A helical surface that mixes hydrophobic and polar side chains poses a double problem for a binder, which must cover the nonpolar groups without depriving their polar neighbours of water or hydrogen-bond partners. The site studied here, on a MalT-like TPR region domain-containing protein from an unclassified Paenibacillus, was of this kind. All structures and binding outcomes described below were predicted computationally, and none was measured in an experiment.

Target sequence: MLPEPKMEWEIASWIASCHANAHMDQEQYGLAKPWAEISLHTRSTGRNTSPLIDLGIICMRLEQHDEAYSYLHQAYELGQERAFQGNPKDVLSYYKEERAKRK

Starting minibinder, 94 residues: SSERLEELLEALEEKVRRMIREHVGDPEVEREVDDIFRQLERAAESGDASRLRRLAPKLLRKVARLFGKKKVPEEQIDRVLELIEEFLRELFSQ

The starting binder met the target through its third and fourth helices and the loop between them. Its contacts ran from target Met7, Ile11, Trp14, Ile15 and Cys18 to a more polar stretch around His19, His23, Asp25 and Gln26. Each step modified the parent, meaning the best design up to that point.

## Step 1: Lys69Arg

Binder Lys69, in helix 3, lay against target Asp25 and was replaced by arginine. The variant ranked about level with the parent and was not kept. Arginine retained the contact, suggesting that either long cation suited this acidic neighbour.

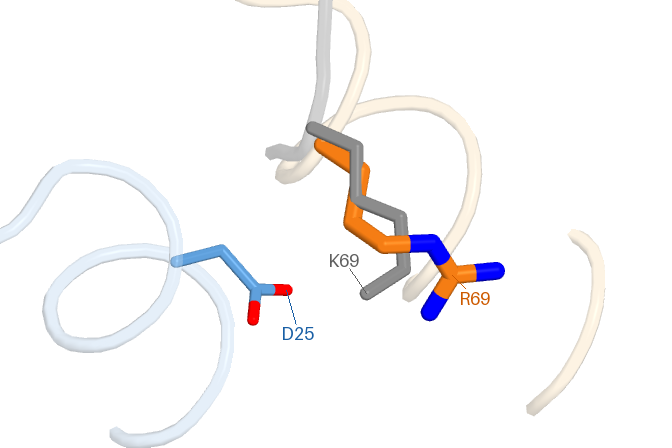
Lys69Arg beside target Asp25, with the old side chain in gray, the new one in orange and the target residue in blue. In every panel, a dashed line is a polar contact in that particular model; the text counts only contacts that most of the models share.

## Step 2: Pro57Lys

Lysine replaced the binder's helix 3 proline, which rested on target Trp14. The substitution was predicted to impair binding and was dropped. Lys57 still met Trp14, while binder Leu60 reached target Trp14 and Ile15, and binder Arg53 formed a salt bridge with target Glu10. However, binder Arg61 and Ile84 left the tryptophan, and Arg61 lost its hydrogen bond to target Ser17. These losses may have outweighed the gains in this parent.

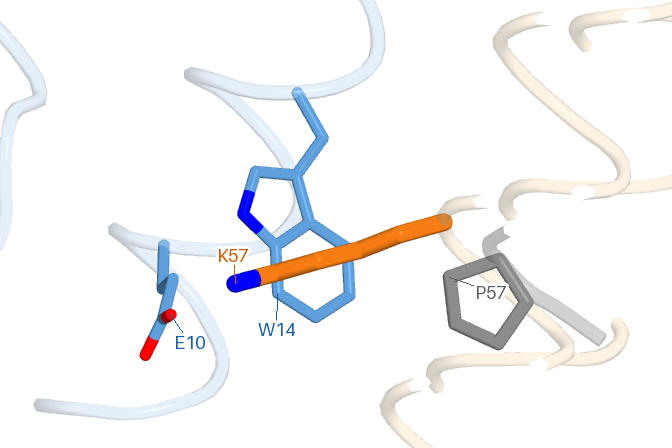
Pro57Lys with target Glu10 and Trp14.

## Step 3: Glu74Thr

Binder Glu74, early in helix 4, touched target His23 and was changed to threonine. The modelled interaction became stronger, and the variant became the parent. Thr74 kept the same partner, while binder Arg65 lost contact with target Asn21. The contacts did not explain the gain, although a compact side chain may have fitted more easily beside the histidine.

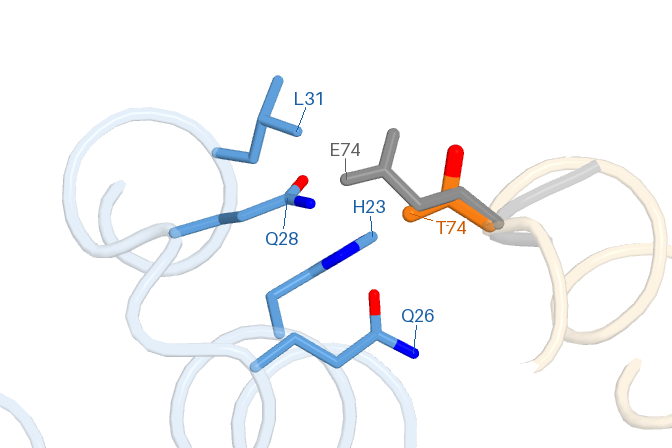
Glu74Thr with target His23, Gln26, Gln28 and Leu31.

## Step 4: Arg61Leu and Phe67Thr

Two helix 3 residues changed together. Binder Arg61 had lain across target Trp14 and Cys18 and hydrogen-bonded to Ser17, whereas binder Phe67 had only grazed target Gln26. The pair scored far below the parent and was discarded. Leu61 scarcely reached the tryptophan and cysteine, and Thr67 had no consistent partner. The salt bridge from binder Arg65 to target Asp25 disappeared, as did the backbone hydrogen bond between binder Gly68 and target Gln26. Neither substitution could be blamed alone.

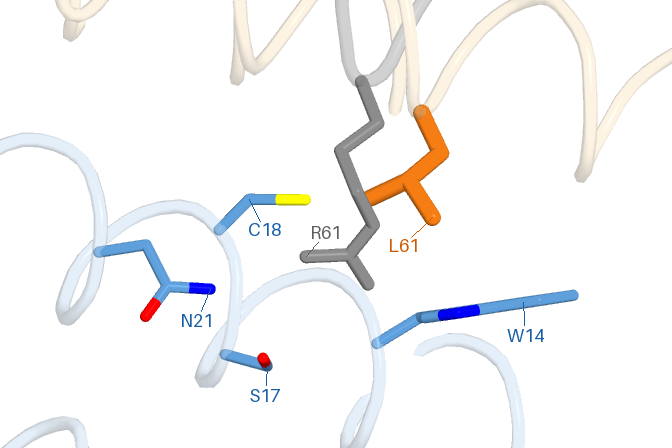
Arg61Leu with target Trp14, Ser17, Cys18 and Asn21.

## Step 5: Leu81Gln

Glutamine took the place of binder Leu81, a helix 4 residue seated against target Cys18 and His19. This was expected to reduce affinity greatly, so leucine stayed. The variant could not be placed reliably on the target. A polar amide in the middle of the interface probably shed water at a cost that no new interaction repaid.

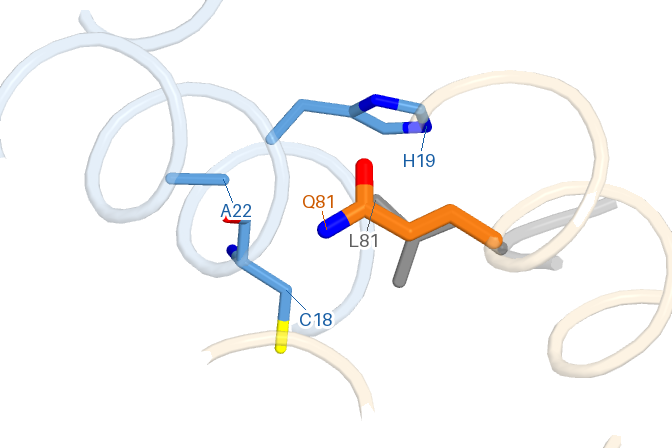
Leu81Gln with target Cys18, His19 and Ala22.

## Step 6: Pro57Lys

Binder Pro57, still against target Trp14, was again replaced by lysine, now in the parent carrying Thr74. The variant ranked better and was carried forward. Lys57 contacted Trp14, and binder Leu60 settled against target Trp14, Ile15 and Cys18, while binder Arg61 lost target Trp14, Ser17 and Cys18. The leucine's reach to the cysteine, not gained in step 2, may have helped. The opposite outcomes of one substitution suggested that its effect depended on the rest of the design.

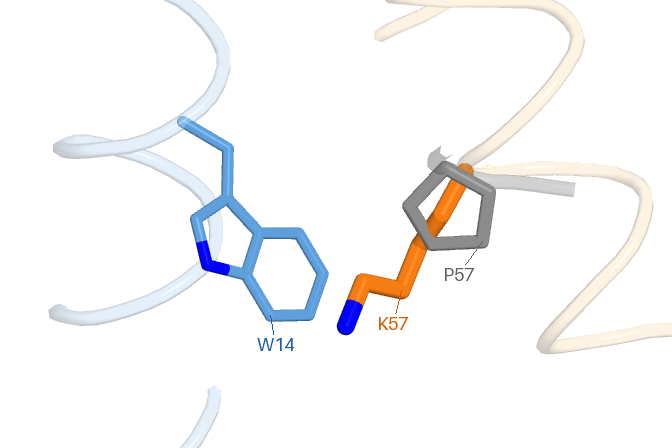
Pro57Lys beside target Trp14.

## Step 7: Ser93Ala

Near the binder's C terminus, Ser93 hydrogen-bonded to the backbone of target Met1 and touched Leu2 and Pro3. Substituting alanine left predicted binding essentially unchanged, and the parent was retained. Ala93 made no persistent contact, which implied that these peripheral interactions contributed little.

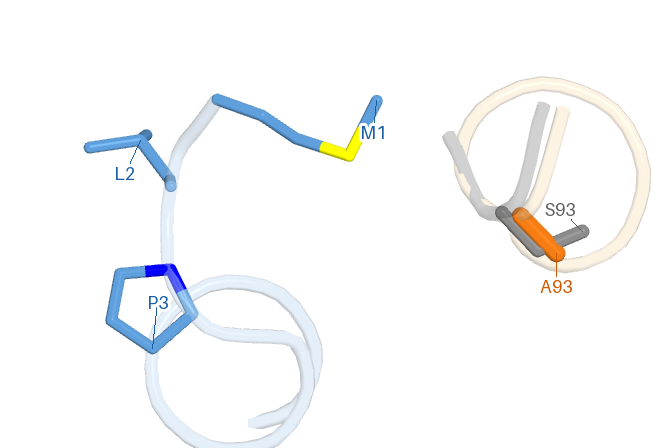
Ser93Ala with target Met1, Leu2 and Pro3.

## Step 8: Leu88Asn

Binder Leu88, which pressed on target Ile15 from helix 4, was exchanged for asparagine. The modelled interaction became much weaker, and the change was rejected. No dependable binding arrangement emerged. Because an isoleucine side chain offers an amide no hydrogen-bond partner, the likely cause was an uncompensated loss of hydrophobic packing.

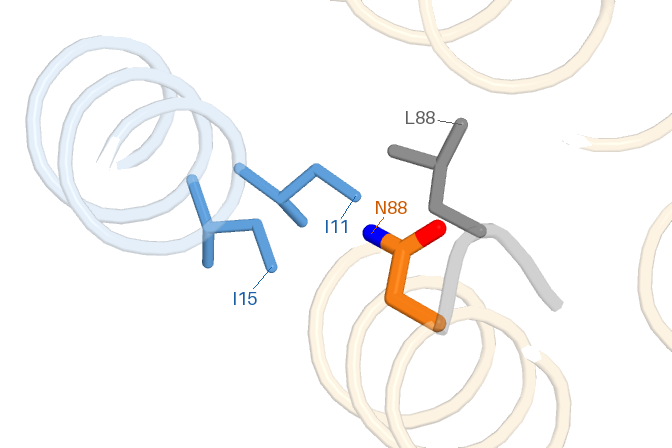
Leu88Asn with target Ile11 and Ile15.

## Step 9: Ala64Asn

Asparagine was introduced at binder Ala64, whose methyl group met target Cys18 from helix 3. The variant scored below the parent and was set aside. Asn64 still touched the cysteine, and binder Phe67 gained target Ala22. Binder Gly68, however, lost its backbone hydrogen bond with target Gln26, and binder Lys69 and Phe92 parted from target Asp25 and Trp14, respectively. The larger side chain may have shifted closely apposed helices.

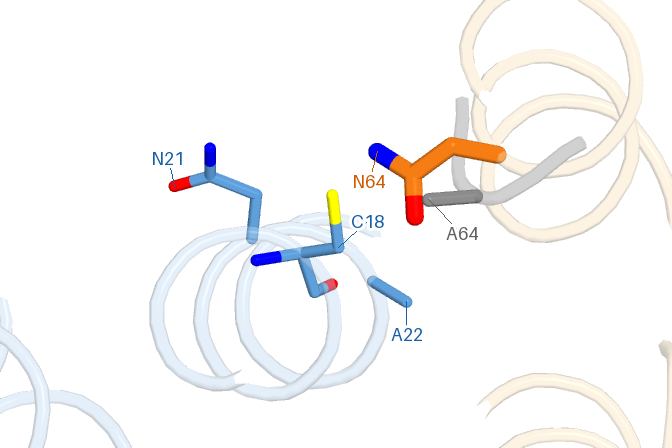
Ala64Asn with target Cys18, Asn21 and Ala22.

## Step 10: Lys57Phe

Binder Lys57, lying against target Trp14, was changed to phenylalanine. The substitution was expected to reduce affinity, and lysine was kept. Phe57 contacted the tryptophan, but binder Phe92 no longer did. A rigid ring may have been harder to accommodate beside the indole than a flexible chain.

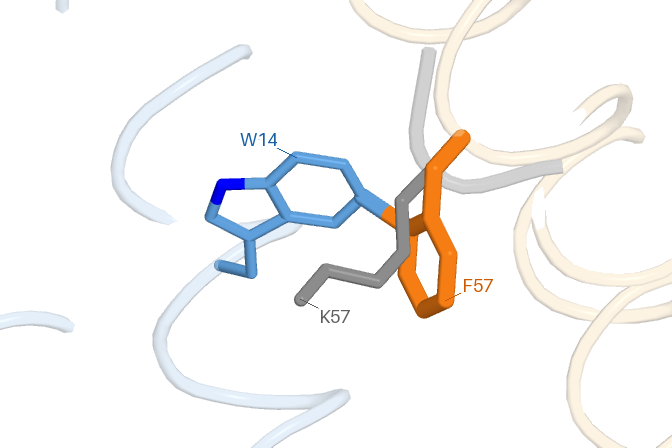
Lys57Phe beside target Trp14.

## Step 11: Leu60Phe and Asp78Tyr

Aromatic residues replaced binder Leu60 in helix 3 and Asp78 in helix 4. The leucine had contacted target Trp14, Ile15 and Cys18, while the aspartate had leaned on target His19 and hydrogen-bonded to both His19 and His23. The variant ranked far worse and was abandoned. Its position on the target was too uncertain for contacts to be assigned. Crowding and loss of the histidine hydrogen bonds were both plausible causes, but the two substitutions were not tested separately.

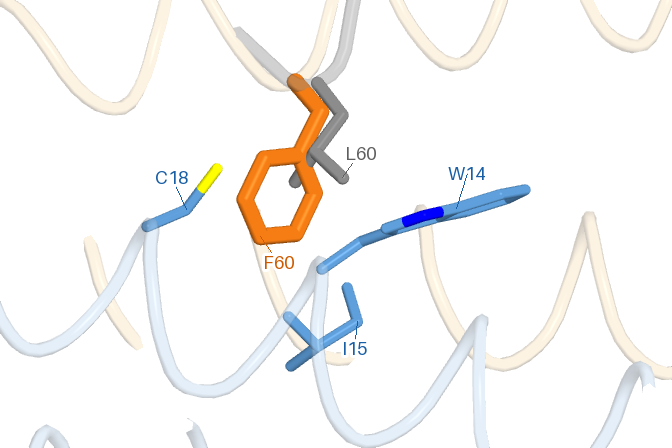
Leu60Phe with target Trp14, Ile15 and Cys18, shown with the variant superimposed on the parent's pose.

## Step 12: Leu60Ala and Arg89Leu

Binder Leu60, against target Trp14, Ile15 and Cys18, became alanine, and binder Arg89, which touched target Pro3 and Ile11 from helix 4, became leucine. Together they were predicted to improve binding, and both entered the parent.

Ala60 only brushed the leucine's former partners, while Leu89 kept target Ile11. Binder Lys57 gained a backbone hydrogen bond with target Trp14, binder Arg61 returned to that tryptophan, and binder Arg65 regained target Asn21. Binder Phe92 lost target Ile11 and Trp14. Alanine may have made room for helix 3 to settle, and leucine may have matched the nonpolar isoleucine better than arginine, but the gain could be assigned only to the pair.

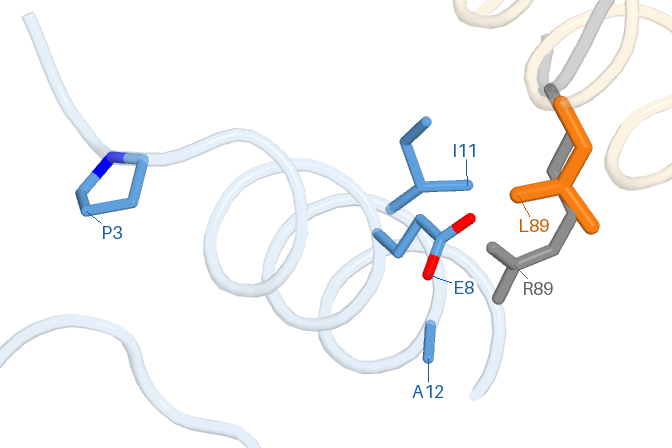
Arg89Leu with target Pro3, Glu8, Ile11 and Ala12.

## Step 13: Thr74Gln

Binder Thr74, by then touching target His23 and Leu31, was lengthened to glutamine. The modelled interaction weakened, so threonine remained. Gln74 kept His23 and hydrogen-bonded to target Gln26, but lost Leu31. Binder Phe67 and Gly68 lost their backbone hydrogen bonds with target Gln26, and binder Asp78 lost its bond to target His23. One new bond thus appeared to come at the expense of an existing network. Together with step 3, this suggested a preference for a short side chain, beyond the simple removal of charge.

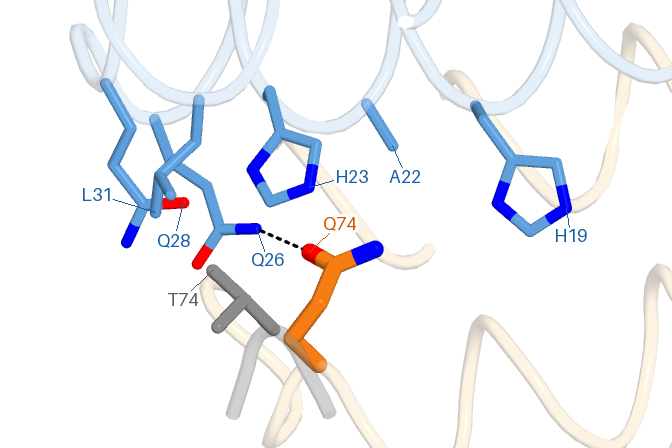
Thr74Gln with target His19, Ala22, His23, Gln26, Gln28 and Leu31.

## Step 14: Ala64Leu

Leucine replaced binder Ala64 opposite target Cys18. The variant ranked worse and was not adopted. Leu64 reached target Ala22 as well as Cys18, and binder Ala60 and Thr74 also gained contacts. Yet the interactions acquired in step 12, from binder Lys57 and Arg61 to target Trp14 and from binder Arg65 to target Asn21, were lost. Since both polar and nonpolar replacements had scored below alanine, size was the likelier constraint.

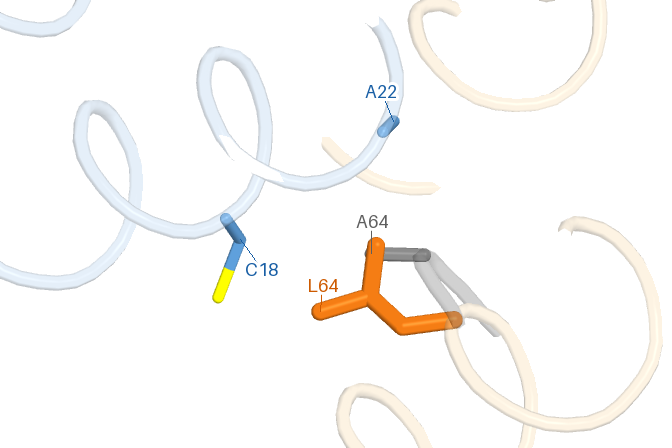
Ala64Leu with target Cys18 and Ala22.

## Step 15: Glu82Val

Binder Glu82, in helix 4, made only glancing contact with target His19 and was replaced by valine. Expected affinity hardly moved, and the parent stood. Valine was similarly detached, consistent with a position at the margin of the interface.

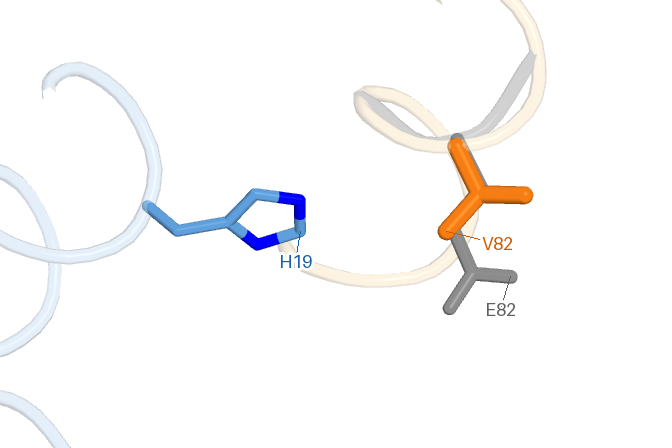
Glu82Val beside target His19.

## Step 16: Arg61Ala and Phe92Leu

Binder Arg61, against target Trp14 and Cys18, was shortened to alanine, while binder Phe92, against target Glu4, Met7 and Glu8, became leucine. The variant scored about the same as the parent and was not carried forward. Ala61 hardly reached the target, and Leu92 contacted target Met7, Glu8 and Ile11. Neither original side chain seemed indispensable in this parent, although opposing effects could have cancelled.

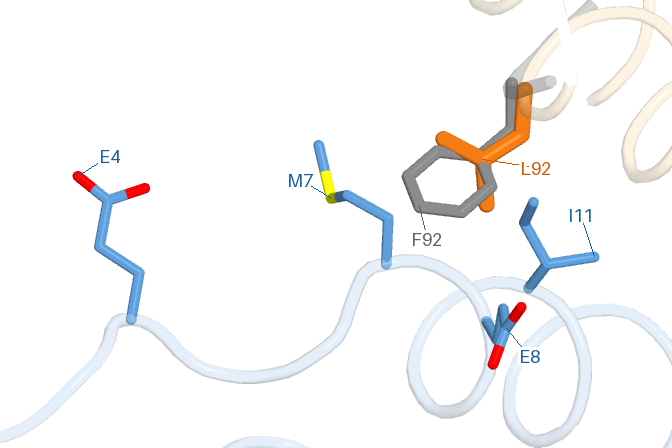
Phe92Leu with target Glu4, Met7, Glu8 and Ile11.

## Step 17: Lys57Met

Methionine replaced binder Lys57, which lay against target Trp14 and shared a backbone hydrogen bond with it. No appreciable change in binding was predicted, and lysine was retained. Met57 preserved both interactions, suggesting that a flexible, unbranched chain mattered more here than positive charge.

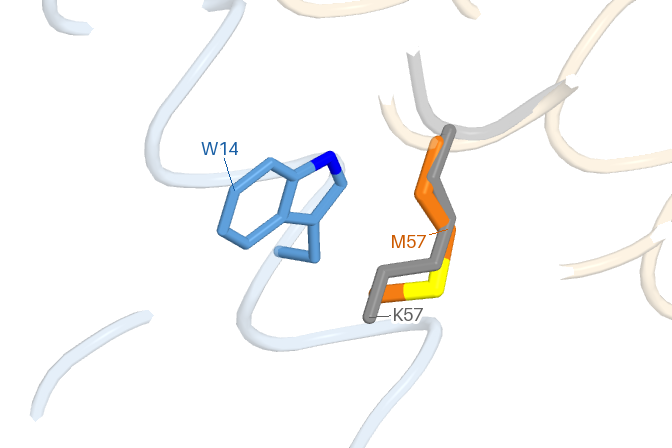
Lys57Met beside target Trp14.

## The resulting design and the target's preferences

The best design arose in step 12 and carried Pro57Lys, Leu60Ala, Glu74Thr and Arg89Leu. It ranked far better than the starting binder, and its interface was predicted with confidence.

Final sequence: SSERLEELLEALEEKVRRMIREHVGDPEVEREVDDIFRQLERAAESGDASRLRRLAKKLARKVARLFGKKKVPTEQIDRVLELIEEFLLELFSQ

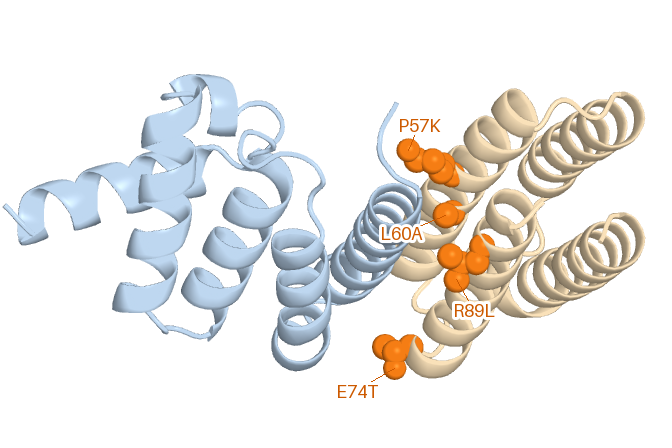
The whole final complex, with the target in pale blue, the binder in pale orange and the side chains that differ from the start as orange spheres.

The predictions favored an aliphatic face on binder helix 4, with Leu81 against target Cys18 and His19, Leu88 against target Ile11 and Ile15, and Leu89 beside target Ile11. On helix 3, they favored a small residue at position 64, opposite target Cys18, and, once Thr74 was present, a flexible chain at position 57 along target Trp14, where lysine and methionine were comparable. Alanine at binder position 60 was supported only in combination with Leu89.

At the polar end, the favored arrangement placed a compact binder Thr74 against target His23 and Leu31. It also preserved hydrogen bonds from binder Asp78 to target His19 and His23, a salt bridge from binder Arg65 to target Asp25, and backbone hydrogen bonds linking binder Phe67, Gly68 and Val72 to target Gln26.

The predictions disfavored polar amides at binder positions 81 and 88, larger residues at 64, longer ones at 74 and phenylalanine at 57, as well as the pairs Arg61Leu with Phe67Thr and Leu60Phe with Asp78Tyr. They were largely indifferent to the substitutions tried at 69, 82 and 93. Overall, they favored side chains that fitted without displacing their neighbours' interactions over those that merely added a local contact.